The target is a BON domain-containing protein from Arthrobacter, or possibly one domain of it: MTMSVDDHSAGAEGGRTAADPDSLEDLLRHAVRRAADCARLDLTVSEGVVVLSGVALRPEDKSRAGFACWCDPGVRAVYNNLTISPGPS

The starting binder was a nanobody, numbered here sequentially rather than by an antibody scheme: QVQLQESGGGLVQAGGSLRLSCAASGSTSGIRAMGWYRQAPGKEREFVAAISRLGNTNYADSVKGRFTISRDNAKNTVYLQMNSLKPEDTAVYYCAVGLGGSGITIYWGQGTQVTVSS

In silico complex, binder last:
């Protein structure tokens, strides 16, 4: 059983909506950048499926980046393809 | 502040099953996502499974069909049922909990050891 929800926001007036498709990518990118240090972050969202690519600075940053996306109610799946920058140690 | 208590780890023979639990306590209002990561000796911590507040789930390819994540929102507890265990599943398993608020805060458990002998 599949439920389809079309959310057509009429531009931003008086508040933000997390369901706006263009806004969801920006919301998730913001959430990831606050949760994790990435040298490069490429994020796409299609029908609630998030794909992360780029470079996380530390292993924990890759984990944090992916997990931060799960906290948004519009997310159904996260595929975390971030690579980890070689650490100087 | 949120505190996480994992349980259910241990030693099991290949082909066996274990069920992990992670209970969140403290300031648990606003928990949104819960999940499991694991780290084997000499390897990077890797994603195992996550479940959203709405029940959406996703799994690492290496565990699909064998592991099942679930959560009890009333108890702020996440579970990982691990079936058909393999030696390569041997790792320290960490609970992750994500809270919303003025931003996303991620809490990690102390980890529980799972050892799968052949």
């Amino acid at each position: 059983m599949t439920m389809s929800v079309d959310d057509h926001s009429a531009g931003a007036e008086g508040g933000r909506t997390a369901a706006d498709p263009d806004s969801l990518e920006d919301l998730l990118r913001h959430a990831v950048r606050r949760a994790a240090d990435c040298a490069r972050l490429d994020l796409t969202v299609s029908e609630g499926v998030v794909v992360l690519s780029g470079v996380a600075l530390r292993p924990e940053d890759k984990s944090r980046a992916g997990f931060a996306c799960w906290c948004d109610p519009g997310v159904r799946a996260v595929y975390n393809n971030l690579t980890i920058s070689p650490g100087p140690s | 502040q949120v505190q996480l208590q994992e349980s259910g780890g241990g030693l099991v023979q290949a082909g066996g099953s274990l069920r992990l639990s992670c209970a969140a306590s403290g300031s648990t209002s606003g928990i949104r996502a819960m999940g499991w990561y694991r780290q084997a000796p000499g390897k990077e911590r890797e994603f195992v499974a996550a479940i959203s507040r709405l029940g959406n789930t996703n799994y690492a390819d290496s565990v699909k069909g064998r592991f099942t994540i679930s959560r009890d929102n009333a108890k702020n507890t996440v579970y990982l049922q691990m079936n058909s265990l393999k030696p390569e599943d041997t790792a320290v398993y960490y609970c992750a909990v994500g809270l919303g608020g003025s931003g996303i805060t991620i809490y990690w458990g102390q980890g529980t050891q799972v050892t799968v002998s052949s």

The site centred on a helical stretch of the target carrying Ser63, Arg64, Phe67, Ala68, Trp70 and Cys71, followed by a loop and a strand running through Tyr79. The nanobody met it with all three CDR loops and with framework residues Tyr37 and Trp108. Every structure and outcome here reflects a model's prediction, not a laboratory measurement. Each trial changed the best design so far, the incumbent, and was compared with it.

Trial 1 combined Gly35→Ile in CDR1 with Ser102→Arg and Ile104→Pro in CDR3. Gly35 had grazed the target's Phe67, Ser102 had made a backbone hydrogen bond to Arg34, and Ile104 had rested on Ala68 and Cys71. Together the substitutions made predicted binding stronger, and this variant became the incumbent.

Ile35 packed against the target's Phe67 and Trp70, and Pro104 against Phe67, Ala68 and Cys71. Arg102 traded the hydrogen bond for contact with Ala31 and a salt bridge to Asp72. As the pose shifted, the binder's Asn58 gained Tyr79 and a hydrogen bond to the Val78 backbone, while Ala33, Tyr37 and Leu54 stopped packing on Cys71, Ser63 and Pro73, respectively. Better coverage of the aromatic rings may have helped, but no single substitution can take the credit.

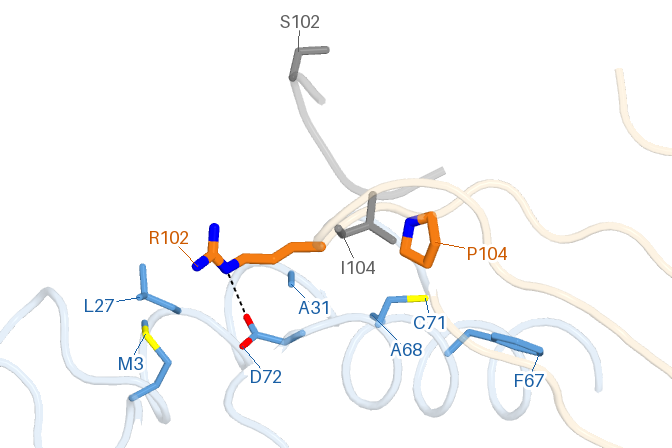
Ile104→Pro and Ser102→Arg near the target's Ala31, Phe67, Cys71 and Asp72, with old side chains in gray, new ones in orange and target residues in blue. The close-ups each come from a single predicted structure, whose polar contacts are dashed; the discussion ignores those that don't recur across predictions.

Trial 2 tried Ile35→Val, shortening the binder side chain that lay against the target's Phe67 and Trp70. Under this substitution, predicted affinity moved sharply downward. The model could no longer place the binder with confidence. Valine is just one carbon smaller, which suggests that isoleucine's full reach mattered.

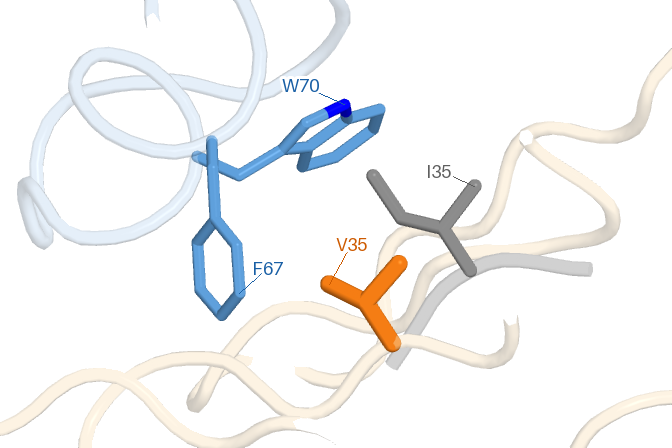
Ile35→Val beside the target's Phe67 and Trp70.

Trial 3 put an aromatic ring against that same target pair with Ile35→Tyr. With it, the binder appeared in the prediction to bind far less tightly, and its pose was uncertain. Aromatic rings often pack well together, but tyrosine was probably too bulky for a space that suited isoleucine.

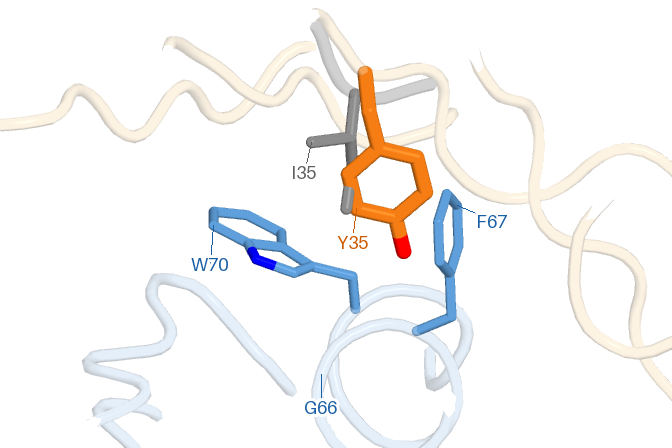
Ile35→Tyr, laid onto the earlier pose, with the target's Gly66, Phe67 and Trp70.

Trial 4 tested Ile35→Thr, again at the contact with the target's Phe67 and Trp70. Given this change, the variant was expected to fall far short of the incumbent, and no reliable pose emerged. Threonine branches like isoleucine but is shorter and carries a hydroxyl, so it likely filled this greasy spot poorly.

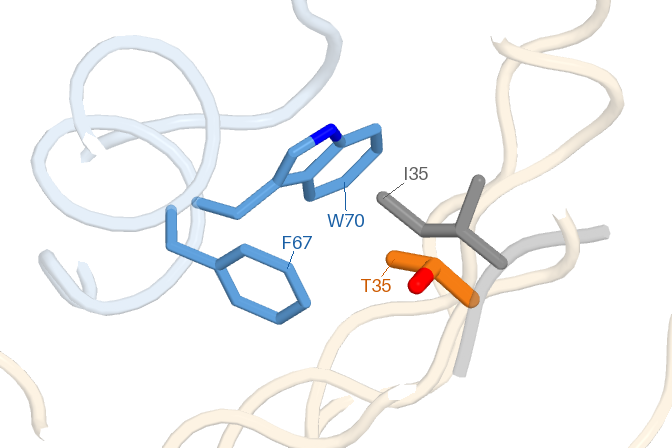
Ile35→Thr next to the target's Phe67 and Trp70.

Trial 5 moved to CDR2 with Ser52→Arg, where the serine sat against the target's Trp70. The model expected binding to fall steeply and could not settle on a pose. A long, positive side chain may have lacked room there, or been repelled by the target's nearby Arg76.

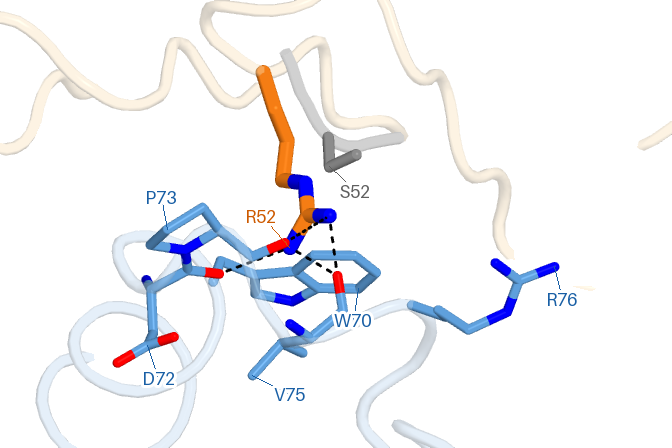
Ser52→Arg among the target's Trp70, Asp72, Pro73, Val75 and Arg76.

Trial 6 made Arg32→Leu in CDR1. The arginine had packed on the target's Cys71 and hydrogen-bonded to its backbone. The substitution made predicted binding much weaker. Leucine still touched Cys71, but its side chain cannot form hydrogen bonds. The pose shifted, and the binder also lost Tyr37's contact with Phe67, Trp108's with Ser63 and Asn58's bond to Val78. Arginine may therefore have helped hold the whole binder in register.

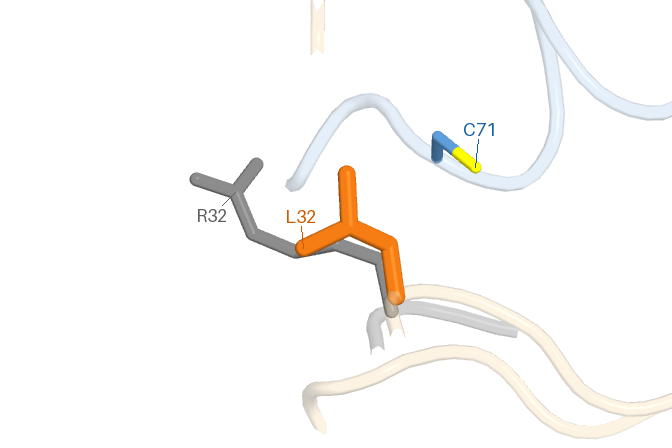
Arg32→Leu at the target's Cys71.

Trial 7 introduced Gly100→Tyr at a CDR3 position that only brushed the target's Cys71. Under this change, computed affinity dropped a long way, with no dependable pose. So faint a contact explains little. Glycine permits backbone angles that other residues resist, and the loop may have needed them.

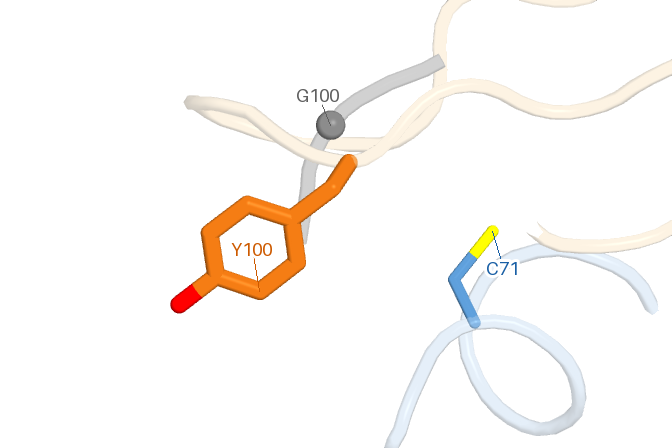
Gly100→Tyr near the target's Cys71.

Trial 8 joined Ile35→Thr, Asn56→Arg and Gly100→Asp. On the target, Ile35 had contacted Phe67 and Trp70, Asn56 had leaned on Arg76, and Gly100 had skimmed Cys71. With all three, the modelled binder appeared to bind far less tightly and could not be placed reliably. Ile35→Thr had done as much alone, so the other two cannot be judged, although setting arginine against arginine risks repulsion.

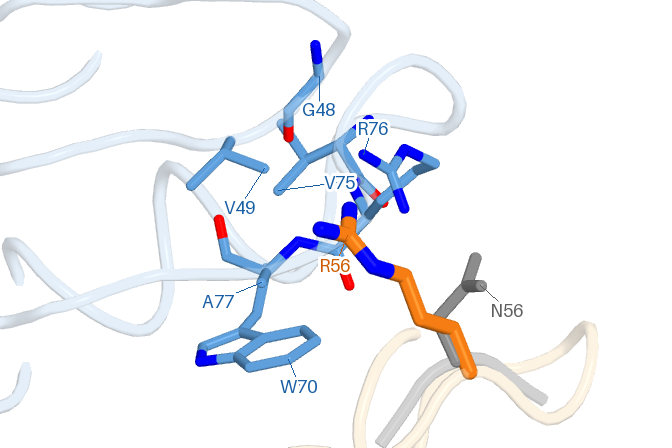
Asn56→Arg, laid onto the earlier pose, near the target's Trp70, Val75, Arg76 and Ala77.

Trial 9 enlarged a CDR2 residue touching the target's Trp70 through Ala50→Ile. The variant was expected to trail the incumbent badly, and its placement was unclear. Alanine already reached the ring, so a larger, branched side chain probably crowded it.

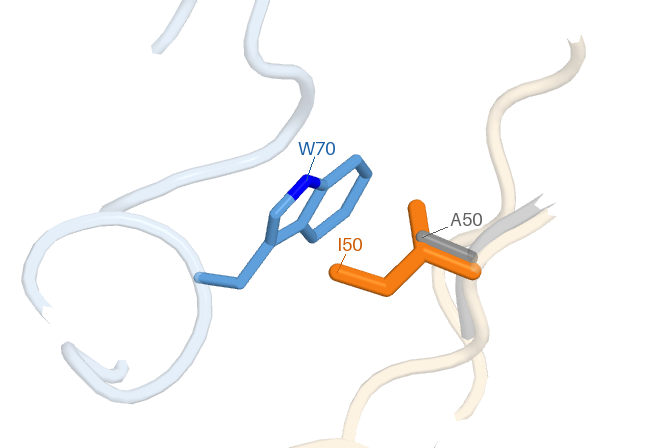
Ala50→Ile, laid onto the earlier pose, against the target's Trp70.

Trial 10 used Ala96→Gly to remove a methyl group that rested on the target's Phe67 at the base of CDR3. For this substitution, the model expected a large fall in binding and offered no trustworthy pose. Glycine may have left a gap beside the ring, loosened the binder's backbone, or both.

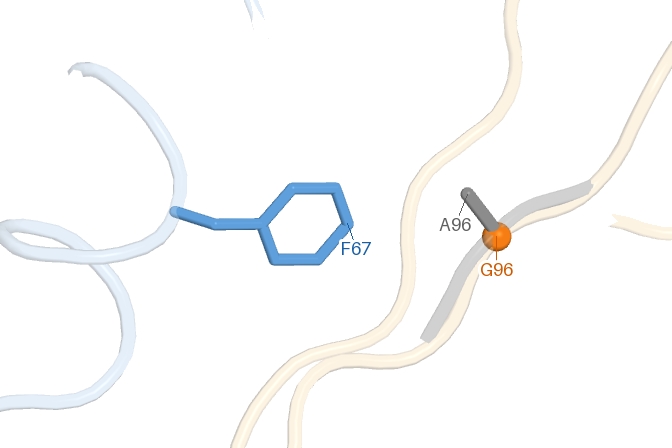
Ala96→Gly, laid onto the earlier pose, by the target's Phe67.

Trial 11 made Gly98→Asn in CDR3, where the glycine lightly touched the target's Phe67 and Cys71. This made predicted binding far weaker and left the pose in doubt. Perhaps having no side chain was what let the loop lie close to that nonpolar surface.

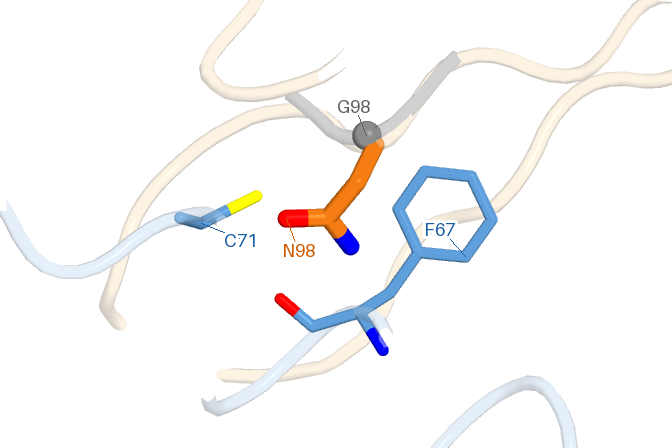
Gly98→Asn, laid onto the earlier pose, with the target's Phe67 and Cys71.

Trial 12 brought together Ala33→Ser, Ile35→Ala and Ile106→Leu. The binder's Ala33 and Ile35 had both packed on the target's Phe67 and Trp70, and Ile106 on Arg64 and Phe67. Under these substitutions, predicted affinity moved far downward, and no clear pose remained. Shrinking position 35 is a likely contributor, given the valine result, but the three effects cannot be separated.

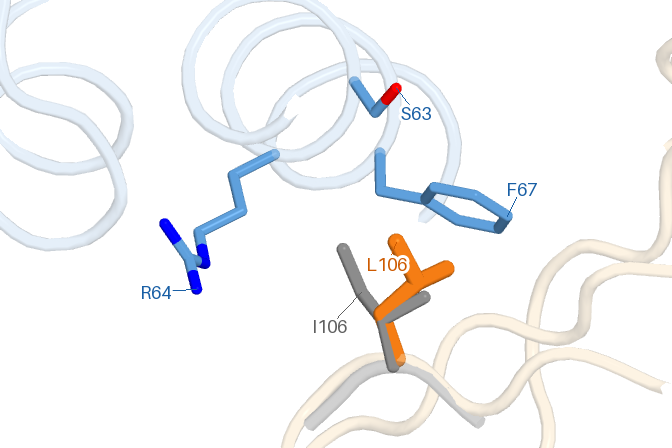
Ile106→Leu, laid onto the earlier pose, beside the target's Ser63, Arg64 and Phe67.

Trial 13 tested Asn58→Arg in CDR2. The asparagine had touched the target's Trp70 and Tyr79 and hydrogen-bonded to the Val78 backbone. With arginine, the binder was predicted to bind more tightly, and it became the incumbent.

Arg58 kept the same partners, while the pose shifted and the binder's Tyr37 slipped off Phe67, so the contacts alone do not explain the gain. Arginine's long chain and flat, charged tip often lie well against aromatic rings, and may have done so here.

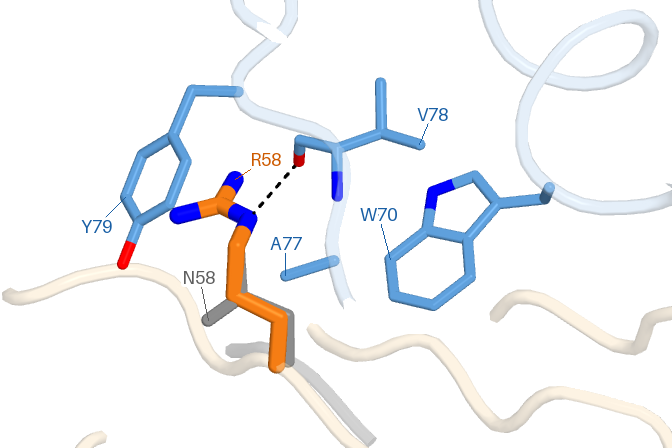
Asn58→Arg with the target's Trp70, Ala77, Val78 and Tyr79.

Trial 14 combined Arg58→Val, Pro104→Trp and Ile106→Ser. Arg58 had engaged the target's Trp70, Val78 and Tyr79, Pro104 had covered Phe67, Ala68 and Cys71, and Ile106 had met Arg64 and Phe67. Given these changes, the variant was expected to fall well short of the incumbent, and the model found no convincing pose. Valine's lack of a polar tip, tryptophan's bulk and serine's poorer packing could each have contributed.

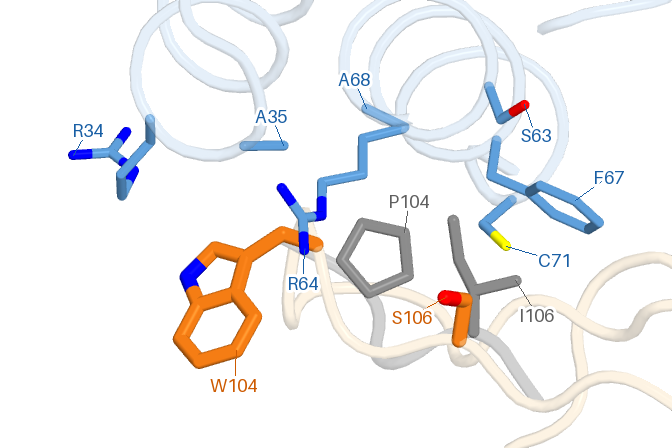
Pro104→Trp and Ile106→Ser, laid onto the earlier pose, near the target's Arg64, Phe67, Ala68 and Cys71.

Trial 15 made Arg102→Leu in CDR3. In the incumbent's pose, this arginine no longer paired with the target's Asp72 and only grazed Arg34. The model expected binding to fall considerably. Leucine made glancing contact with the target's Leu27 and Arg34, and such faint contacts do not account for so large a loss.

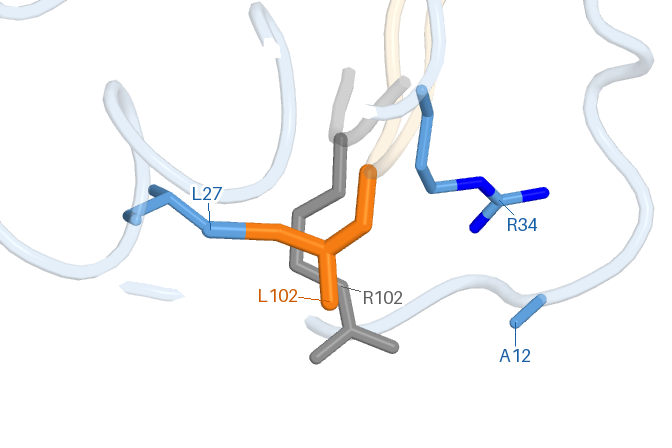
Arg102→Leu, with the old binder laid onto the new pose, near the target's Ala12, Leu27 and Arg34.

Trial 16 tried Pro104→Leu, replacing the CDR3 proline that sat on the target's Phe67, Ala68 and Cys71. The substitution made predicted binding stronger, and the variant took over as incumbent.

Leu104 gave up Cys71 but kept Phe67 and Ala68, reached the target's Ala35 and Arg64, and made a backbone hydrogen bond to Arg64. The binder's Tyr37 also regained Phe67. Leucine extends further than proline and frees the backbone from its ring, which plausibly improved both packing and hydrogen bonding.

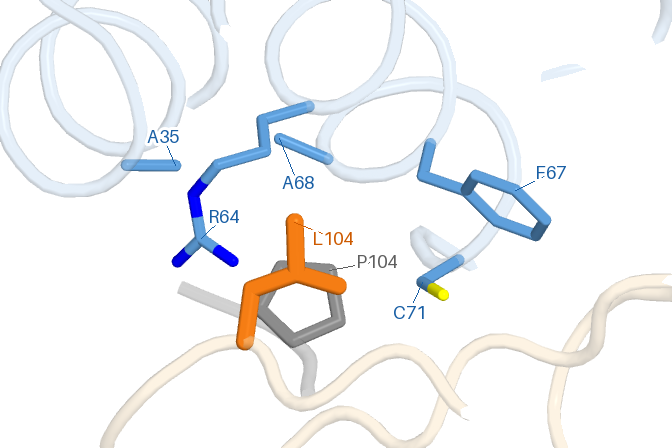
Pro104→Leu among the target's Ala35, Arg64, Phe67, Ala68 and Cys71.

Trial 17 altered CDR3 with Leu99→Thr, Arg102→Ile and Ile106→Pro. Leu99 and Arg102 had been just within reach of the target's Cys71 and Arg34, respectively, while Ile106 packed on Arg64 and Phe67. Under this combination, computed affinity moved steeply downward and the pose became unreliable. Proline could have distorted the loop, though a nonpolar residue at 102 had already fared badly alone.

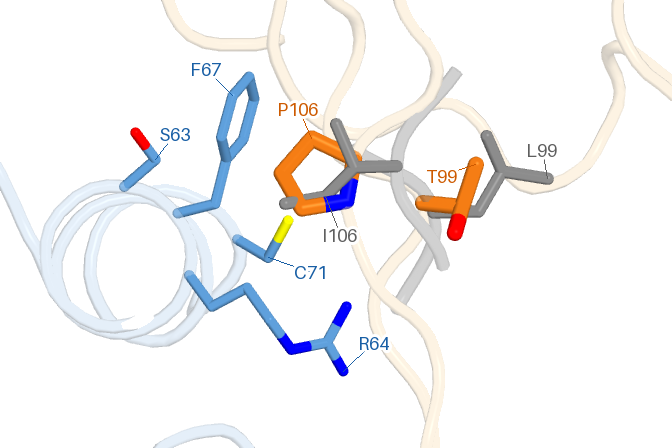
Ile106→Pro and Leu99→Thr, laid onto the earlier pose, with the target's Ser63, Arg64, Phe67 and Cys71.

Trial 18 grouped Ile35→Gly, Leu54→Val and Arg58→Glu. Ile35 had lain against the target's Phe67 and Trp70, Leu54 had brushed Pro73, and Arg58 had contacted Trp70, Val78 and Tyr79. With these substitutions, the modelled binder appeared to bind much less tightly and had no well-defined pose. Removing the side chain at 35 and reversing the charge at 58 are both plausible causes, but neither was isolated.

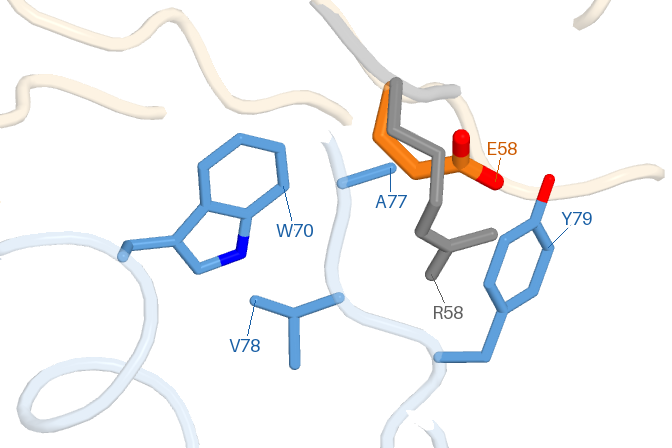
Arg58→Glu, laid onto the earlier pose, by the target's Trp70, Ala77, Val78 and Tyr79.

The best design overall came from trial 16 and differed from the start by Gly35→Ile, Asn58→Arg, Ser102→Arg and Ile104→Leu. It was predicted to bind far better than the starting nanobody, with a confidently modelled interface.

Its sequence was: QVQLQESGGGLVQAGGSLRLSCAASGSTSGIRAMIWYRQAPGKEREFVAAISRLGNTRYADSVKGRFTISRDNAKNTVYLQMNSLKPEDTAVYYCAVGLGGRGLTIYWGQGTQVTVSS

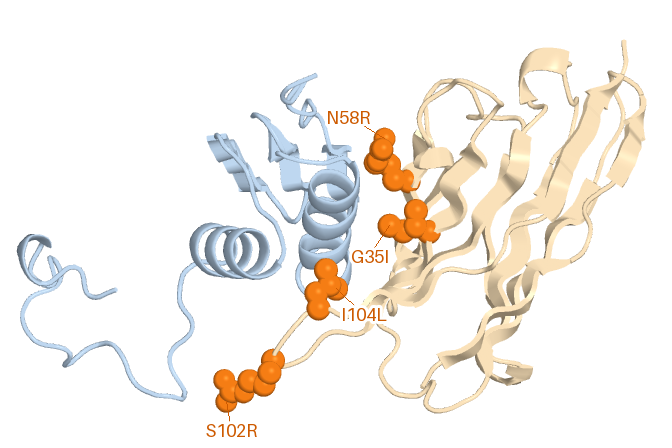
The final complex, with the target in pale blue, the binder in pale orange and side chains that differ from the start as orange spheres.

The predictions favor a binder that fits closely around the target's Phe67 and Trp70. Binder position 35 touched both rings and did best as isoleucine, with shorter, more polar and bulkier replacements all faring poorly. Around it, the model preferred small residues: alanine at 50 and 96, serine at 52, and glycine at 98 and 100. Leucine at 104 extended the packing to the target's Ala35 and Arg64. The binder's Ala33, Tyr37 and Ile106 also lined Phe67, and Trp108 met Ser63, although none of these was tested alone.

At the edges, the predictions favor arginine at binder position 58, against the target's Trp70, Val78 and Tyr79, and at 32, against Cys71. Arginine also beat leucine at 102, for reasons that remain unclear. They argue against enlarging the small residues at 50, 52, 98 and 100, trimming the side chains at 35 or 96, or exchanging those arginines for nonpolar residues.